Mutations at the interface between a minibinder and a DUF1850 protein

A tryptophan on a strand of the target, the DUF1850 domain-containing protein from Thalassospira, meets both a glutamate and a histidine of the starting binder. Around it lie further aromatic side chains and loops rich in proline and small residues. The binder, 78 residues long, covers this site with two helices.

Target sequence: MGLCILTASKAISLAITAFTLSWMHSVEHTGWQEDYHITPAGLELVQARVKGSGAGMEPPPDAILKDDWWVYTPHLQPLPELNLAASGATGGGWHVCSPQLKNCLDLGEQAQAPIKVTPCDVDGPTGTVSAHG

Starting binder: QSYMAKLQNYEQEMQHVMFMMQIVMQQYMEKKAENGDGEDSEEEKALKKYYMMLYKRLMTLMKDYMEVYMEMLMDMLQ

Here is the predicted structure of the unmutated complex.
């Protein structure tokens, strides 16, 4: 199993089984994290985490506080894909991190069509692949 | 950071939040149809909690967007 990321200019293939998708507001220094497991049925959102902001830190009543993050277990069925908007804002963008990667990926730093993130078959080491038509 | 870059940042996150809200609502409606009009199952309750968190986040992003937009307009009136 693996993760395929299709941008306007390239396709990236990662031999990983789990990842964290995150973003930060440069103005508020707040954070959101989404933990995914990659399964044959799709991208399973196993946990969402929200760190407070200057616009209010009022999580829903049933959220659990853990290490300064409010933690949610959403019980979603696996998603077939993620479509990440890419506005090109300086200091903005998506981060994909995994314990199985040496470095996180930064995505969406330039304006482009939405970035598609899907489960895919990857049999080799982590690497970059070109999109094939 | 320019006003446009800040607004673009908020728009990007708002689009993701709205995408996730659409998924959650769709799955909630599917579970509701399976279970009927009785009391919500634990799955339905969890989906509703997550939807409300996303909605709250969206409202916060919209408020912050409008604050930056108003700052931009006030600077233009100088």
């Amino acid at each position: 199993m693996g993760l395929c990321i299709l941008t306007a200019s390239k396709a990236i293939s990662l031999a990983i089984t789990a990842f964290t998708l995150s973003w930060m507001h440069s103005v508020e220094h707040t954070g959101w994290q989404e933990d995914y497991h990659i399964t044959p049925a799709g991208l399973e959102l196993v946990q969402a985490r929200v760190k407070g902001s200057g616009a209010g830190m009022e999580p829903p009543p049933d959220a659990i506080l853990k290490d300064d993050w409010w933690v949610y277990t959403p019980h979603l069925q696996p998603l077939p894909e993620l479509n990440l908007a890419a506005s090109g804002a300086t200091g903005g963008g998506w981060h994909v991190c995994s314990p199985q990667l040496k470095n996180c990926l930064d995505l969406g730093e330039q304006a482009q069509a939405p970035i598609k993130v899907t489960p895919c078959d990857v049999d080799g080491p982590t690497g970059t692949v070109s999109a094939h038509g | 950071q320019s006003y446009m870059a800040k607004l673009q940042n908020y728009e990007q996150e708002m689009q993701h939040v709205m995408f996730m809200m659409q998924i959650v609502m769709q799955q909630y409606m599917e579970k509701k149809a399976e279970n009927g009009d009785g009391e919500d199952s634990e799955e339905e309750k969890a989906l509703k909690k997550y939807y409300m968190m996303l909605y709250k986040r969206l409202m916060t992003l919209m408020k912050d967007y409008m604050e930056v937009y108003m700052e931009m307009l006030m600077d233009m009136l100088q």

Every structure here is modelled, and every verdict on binding is a prediction drawn from that model, not a measurement. Each step applies mutations to the reference, the best design so far, and is compared with it. At the start, binder helix 1 meets target W23, H25, W94 and residues between L76 and A89, while helix 2 meets target W32, Y72 and the loop around P60.

1. H16→Q, in helix 1, is expected to give a far weaker binder. The histidine lies against target W23 and W94 and forms a hydrogen bond with target E34. The glutamine variant cannot be placed reliably on the target, so its contacts are unknown. Because glutamine can still form hydrogen bonds, the missing ring is a plausible cause.

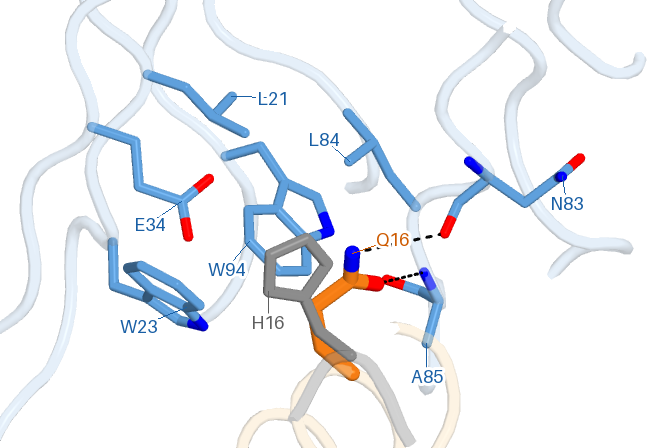
H16→Q beside target W23, E34 and W94, with the old side chain in gray, the new one in orange and target residues in blue. Here and below, any dashes link polar atoms that lie close in one sampled model; a bond that most other predictions lack is treated as absent in the text.

2. Q12→L/Q15→Y ranks about level with the reference. Both helix 1 positions keep their contact with target A85. The leucine gives up hydrogen bonds to target S87 and contact with W94, and rests along A86 and S87 instead. Nonpolar contact may roughly repay the lost polar bonds.

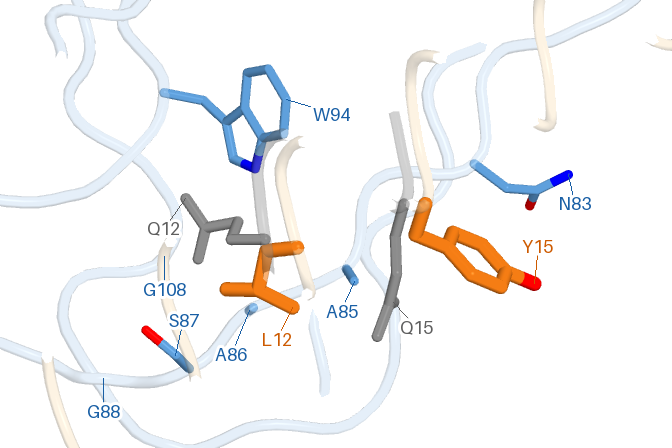
Q12→L/Q15→Y with target A85, A86, S87 and W94.

3. Q12→F/I23→F/K49→R is expected to make little difference. Binder F12 lies along target A85 to S87, as leucine did, and F23 extends from target L79 to P80. In helix 2, arginine preserves the salt bridge to target D62. Elsewhere, binder Y10 leaves target H25 and binder E13 loses its hydrogen bond to target W23, perhaps offsetting any gain from the larger side chains.

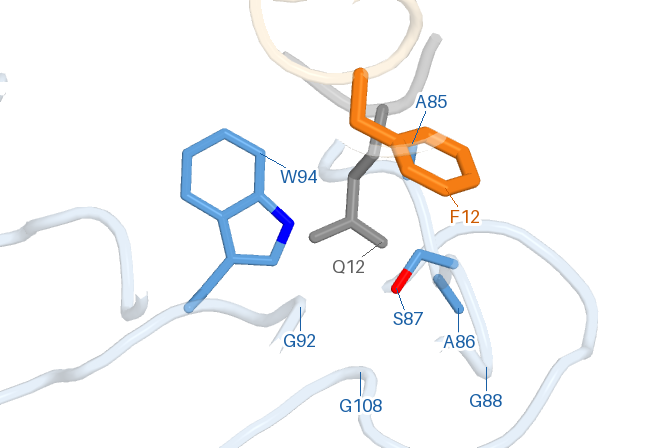
Q12→F with target A85, A86 and S87.

4. E13→Y/M20→Y/D64→H ranks worse. Binder Y13 exchanges hydrogen bonds with target W23 and H25 for one with T30, binder Y20 leaves target L79 to bond with E34 and Y36, and binder H64 reaches the backbone of target G54. The binder also shifts, and its H16 no longer rests on target W23. The bulky rings may fit only at the expense of the original seating, although no single mutation can be blamed.

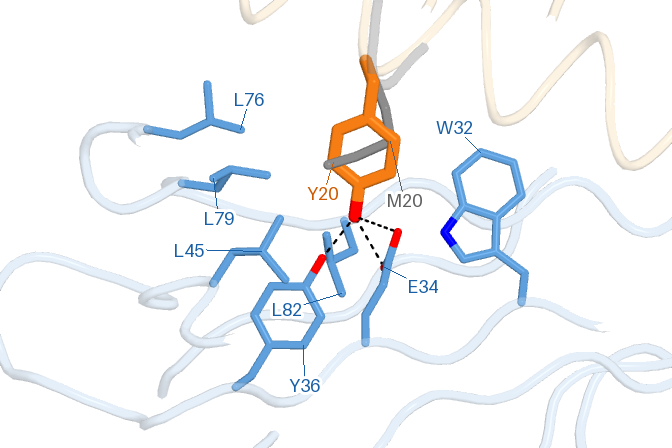
M20→Y with target W32, E34, Y36 and L79.

5. With E13→K/L47→V, the ranking is essentially unchanged. Lysine stays against target W23 but lacks the glutamate's hydrogen bonds to W23 and H25, while valine keeps the helix 2 contact with target L76. This suggests that the glutamate's bonds bring little net benefit.

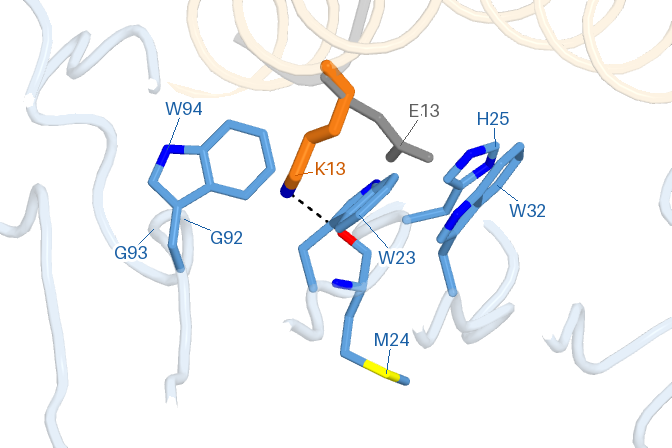
E13→K with target W23 and H25.

6. K31→D is expected neither to help nor to hurt. The lysine, late in helix 1, only grazes target Q77, and aspartate makes no lasting contact. A position this peripheral appears to accept either charge.

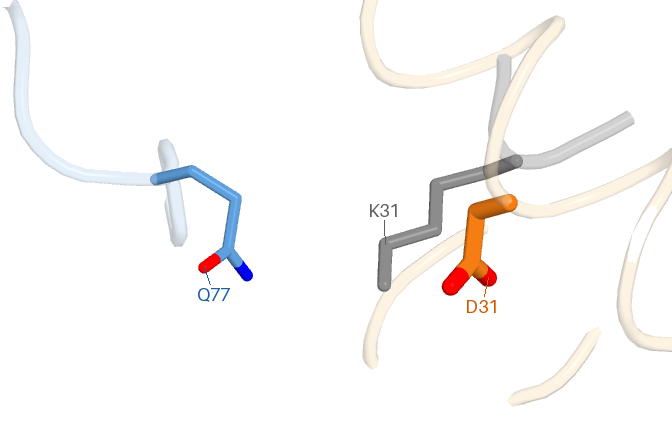
K31→D with target Q77.

7. E13→Q is expected to give a stronger binder, and this design becomes the reference. Glutamine remains against target W23 and bonds to T30 in place of W23 and H25. Binder V17 gains contact with target W32, while binder Y10 and Q12 lose target H25 and W94, respectively. Since lysine brought no gain in step 5, this aromatic surface may prefer a neutral polar group, which costs less than a charge to withdraw from water.

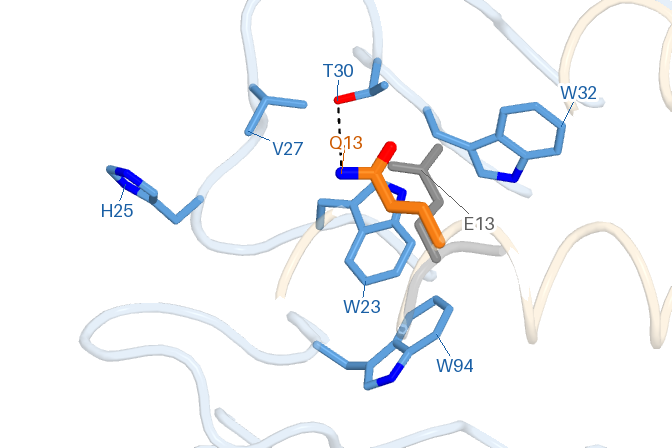
E13→Q with target W23, H25, T30 and W32.

8. L47→I ranks much like the reference. The leucine now only brushes target H75 and L76, and isoleucine is similarly loose against P74 and H75. With so little contact, the branching of this helix 2 side chain probably matters little, as valine also suggested.

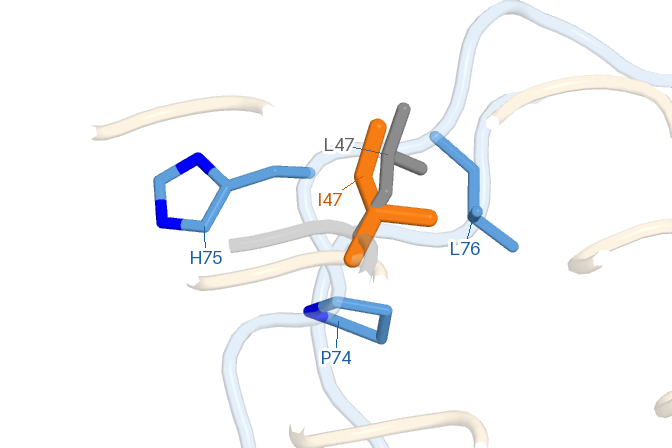
L47→I with target P74, H75 and L76.

9. Q8→L/N9→E ranks better, and both helix 1 mutations are carried forward. Leucine keeps the backbone hydrogen bond to target S87 and the contact with A89, and now also lies against S87. Glutamate settles against target H25 and A89, which asparagine only skimmed. Binder Q12 regains target W94 but loses a hydrogen bond to S87. A closer fit to the small loop residues may explain the gain, but the mutations are not tested separately.

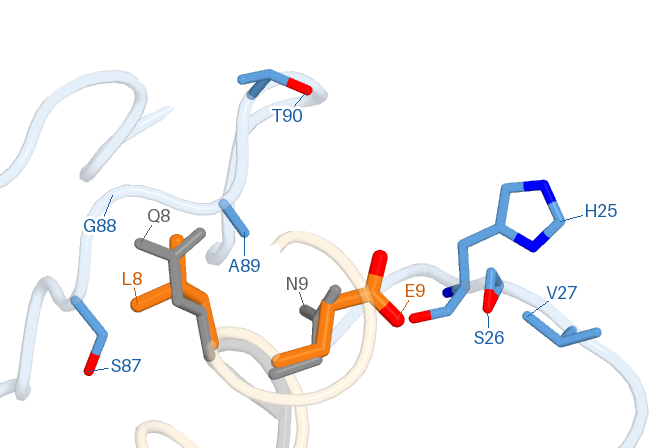
Q8→L/N9→E with target H25, S87 and A89.

10. H16→Y/T60→M leaves predicted binding about the same. Tyrosine retains the hydrogen bond to target E34 and the contact with W94, adds a bond to Y36, and reaches L21, W32 and L84. Methionine rests on target G54, which threonine hardly reached. The added contacts yield no evident benefit, but the contrast with step 1 supports the idea that binder position 16 needs a ring.

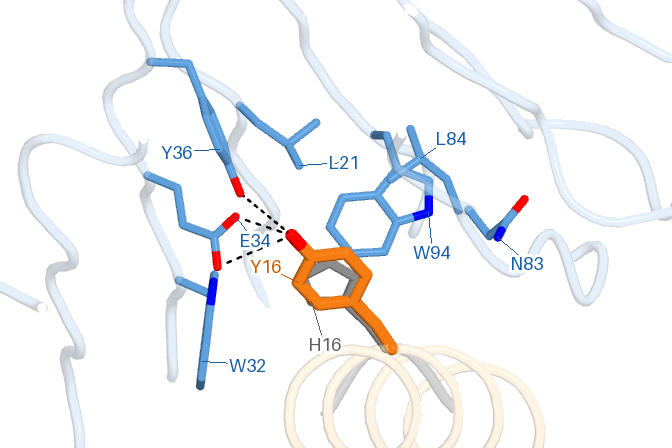
H16→Y with target W32, E34, Y36 and W94.

11. E11→K/Q27→I is expected to hurt greatly, and the model finds no dependable placement for this binder. In the reference, binder E11 scarcely meets target S87, whereas binder Q27 lies against target L76 and Q77 and bonds to the Q77 backbone. An isoleucine side chain cannot make that bond, which is a plausible cause, though the charge reversal at position 11 may also contribute.

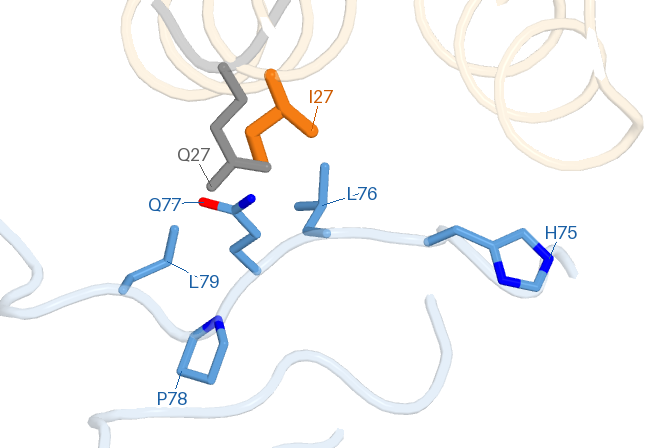
Q27→I with target L76 and Q77.

12. Q13→E/F19→Q/D64→V is expected to be a weaker binder. The restored glutamate turns from target W23 to bond with S26. Binder Q19 bonds to the backbone of target N83 but loses the phenylalanine's contact with L82, and binder V64 only grazes target V27. A penalty for glutamate would agree with step 7, and the lost nonpolar contact may add to it.

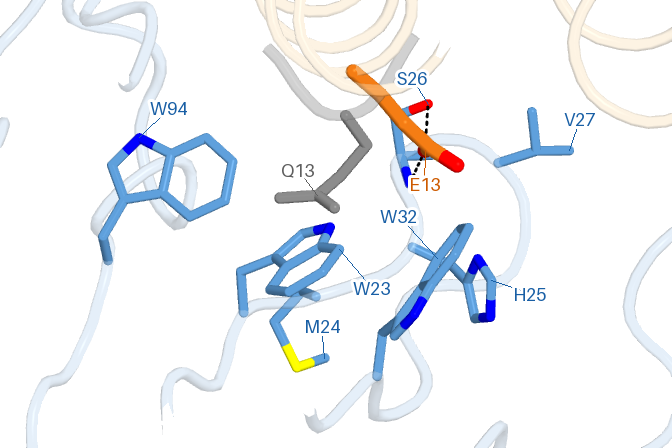
Q13→E with target W23 and S26.

13. A5→D/Q13→N/M53→Y is expected to help, and all three mutations enter the reference. Where alanine had no stable contact, aspartate meets target A89 and bonds to the side chain and backbone of T90. The shorter amide at position 13 moves from target W23 to bond with H25. In helix 2, tyrosine leaves target Y72 and spreads across P59, P60 and P61, a pairing that suits aromatic rings. Binder E9 also gains a bond to the backbone of target S26, while binder H16 loses its bond to target E34. The share owed to each mutation is unresolved.

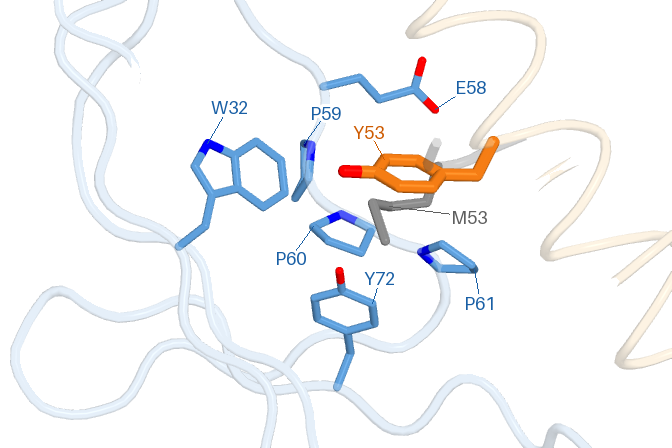
M53→Y with target P59, P60, P61 and Y72.

14. L8→E/R57→E ranks far worse. Binder E8 keeps the backbone bond to target S87 but no longer lies snugly against it. Binder E57 stays on target W32 and bonds to H25, but the arginine's salt bridge to target E28 is gone. Binder E9 also loses its bond to the target S26 backbone. Putting an acid near target E28 is a likely cost, although the two mutations cannot be disentangled.

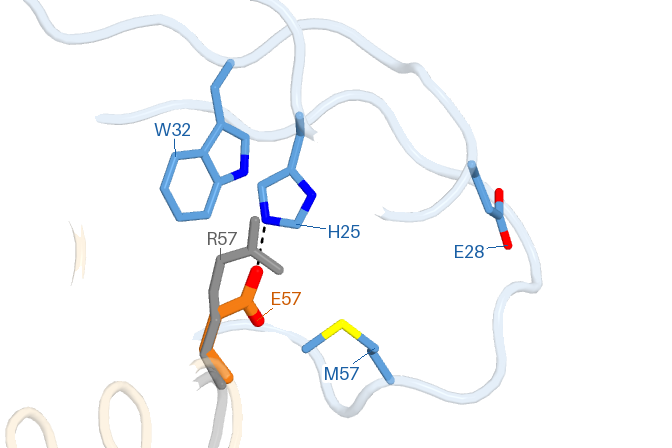
R57→E with target H25, E28, W32 and M57.

15. E9→R/E43→M is expected to hurt. Binder E9 bonds to the side chain of target S26 and the backbone of S26 and V27. Arginine still touches both residues but bonds to the target T90 backbone instead. In helix 2, methionine forfeits a hydrogen bond to target Q77, and the bridge from binder R57 to target E28 also disappears. Any of these polar losses could account for the decline.

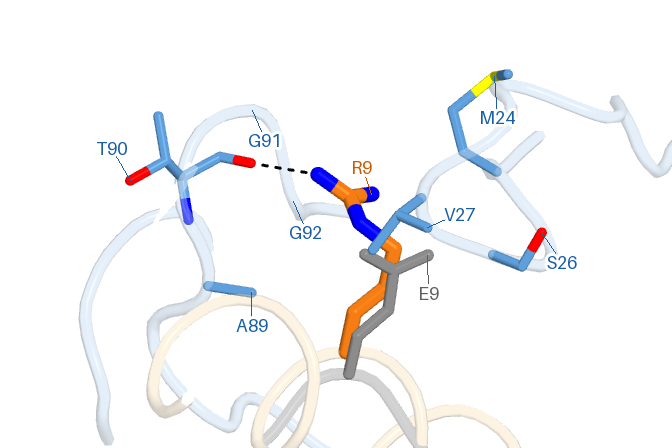
E9→R with target S26, V27 and T90.

16. E9→M/Y10→W/F19→D ranks worse than the reference. Methionine touches target S26, A89 and G92 but cannot reproduce the glutamate's hydrogen bonds. Tryptophan loses the tyrosine's hold on target H25 and V27, and aspartate leaves target L82 and hardly reaches N83. Binder Y53 also slips off target P59 and P61. The cost is probably spread over several positions.

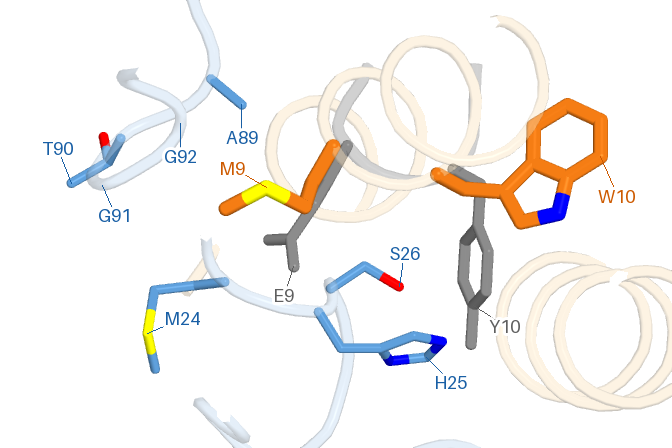
E9→M/Y10→W with target H25, S26, A89 and G92.

17. F19→M is expected to bind about as well as the reference and is not retained. Methionine covers target L82 and N83 as phenylalanine does, although binder M20 loses contact with target L79. Set beside the polar replacements in steps 12 and 16, this suggests that position 19 benefits from nonpolar bulk but needs no ring.

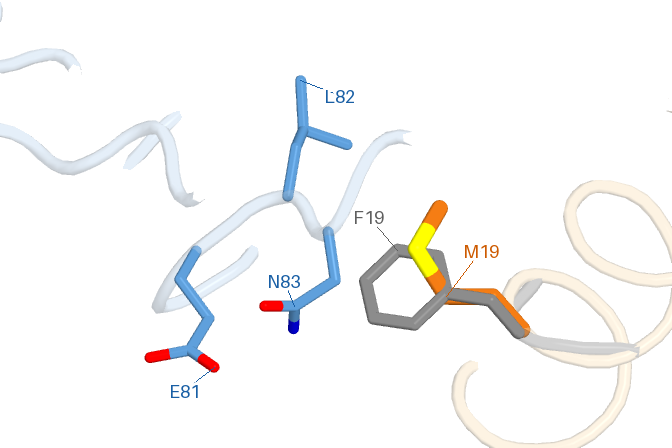
F19→M with target L82 and N83.

The best design overall is the one from step 13, which differs from the start by A5→D/Q8→L/N9→E/E13→N/M53→Y. It ranks far better than the starting binder, and its interface is predicted with confidence.

Final binder: QSYMDKLLEYEQNMQHVMFMMQIVMQQYMEKKAENGDGEDSEEEKALKKYYMYLYKRLMTLMKDYMEVYMEMLMDMLQ

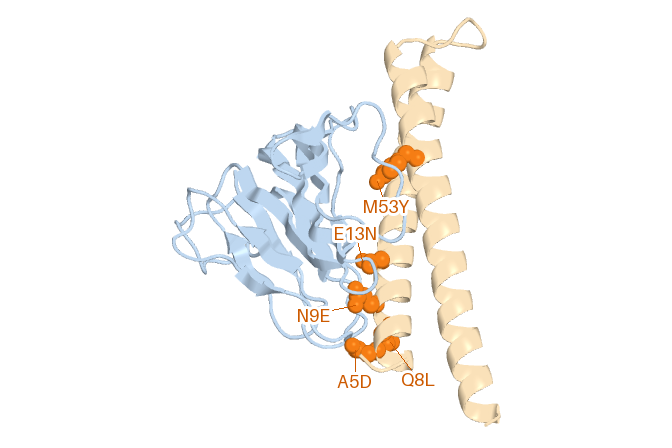
The final complex, with the target in pale blue, the binder in pale orange and side chains that differ from the start as orange spheres.

On binder helix 1, the predictions favor a ring at position 16 against target W94 and a neutral amide at position 13 near target W23 and H25. Both preferences have support from single mutations. Combined mutations point, less directly, to aspartate at 5 for bonding to target T90, leucine at 8 against target S87 and A89, and glutamate at 9 for bonding to target S26 and V27. They also favor keeping a nonpolar side chain at 19 on target L82 and glutamine at 27 for the target Q77 backbone.

On helix 2, the favored design places tyrosine at 53 over the target's run of prolines and arginine at 57 beside target E28, while lysine or arginine at 49 can pair with target D62. Binder positions 12, 15, 31 and 47 appear tolerant of the changes tried. The predictions disfavor removing the ring at 16 and, with less certainty about the cause, placing tyrosines at both 13 and 20, a polar group at 19 or an acid at 57, or giving up the hydrogen bonds made by binder E9 and Q27.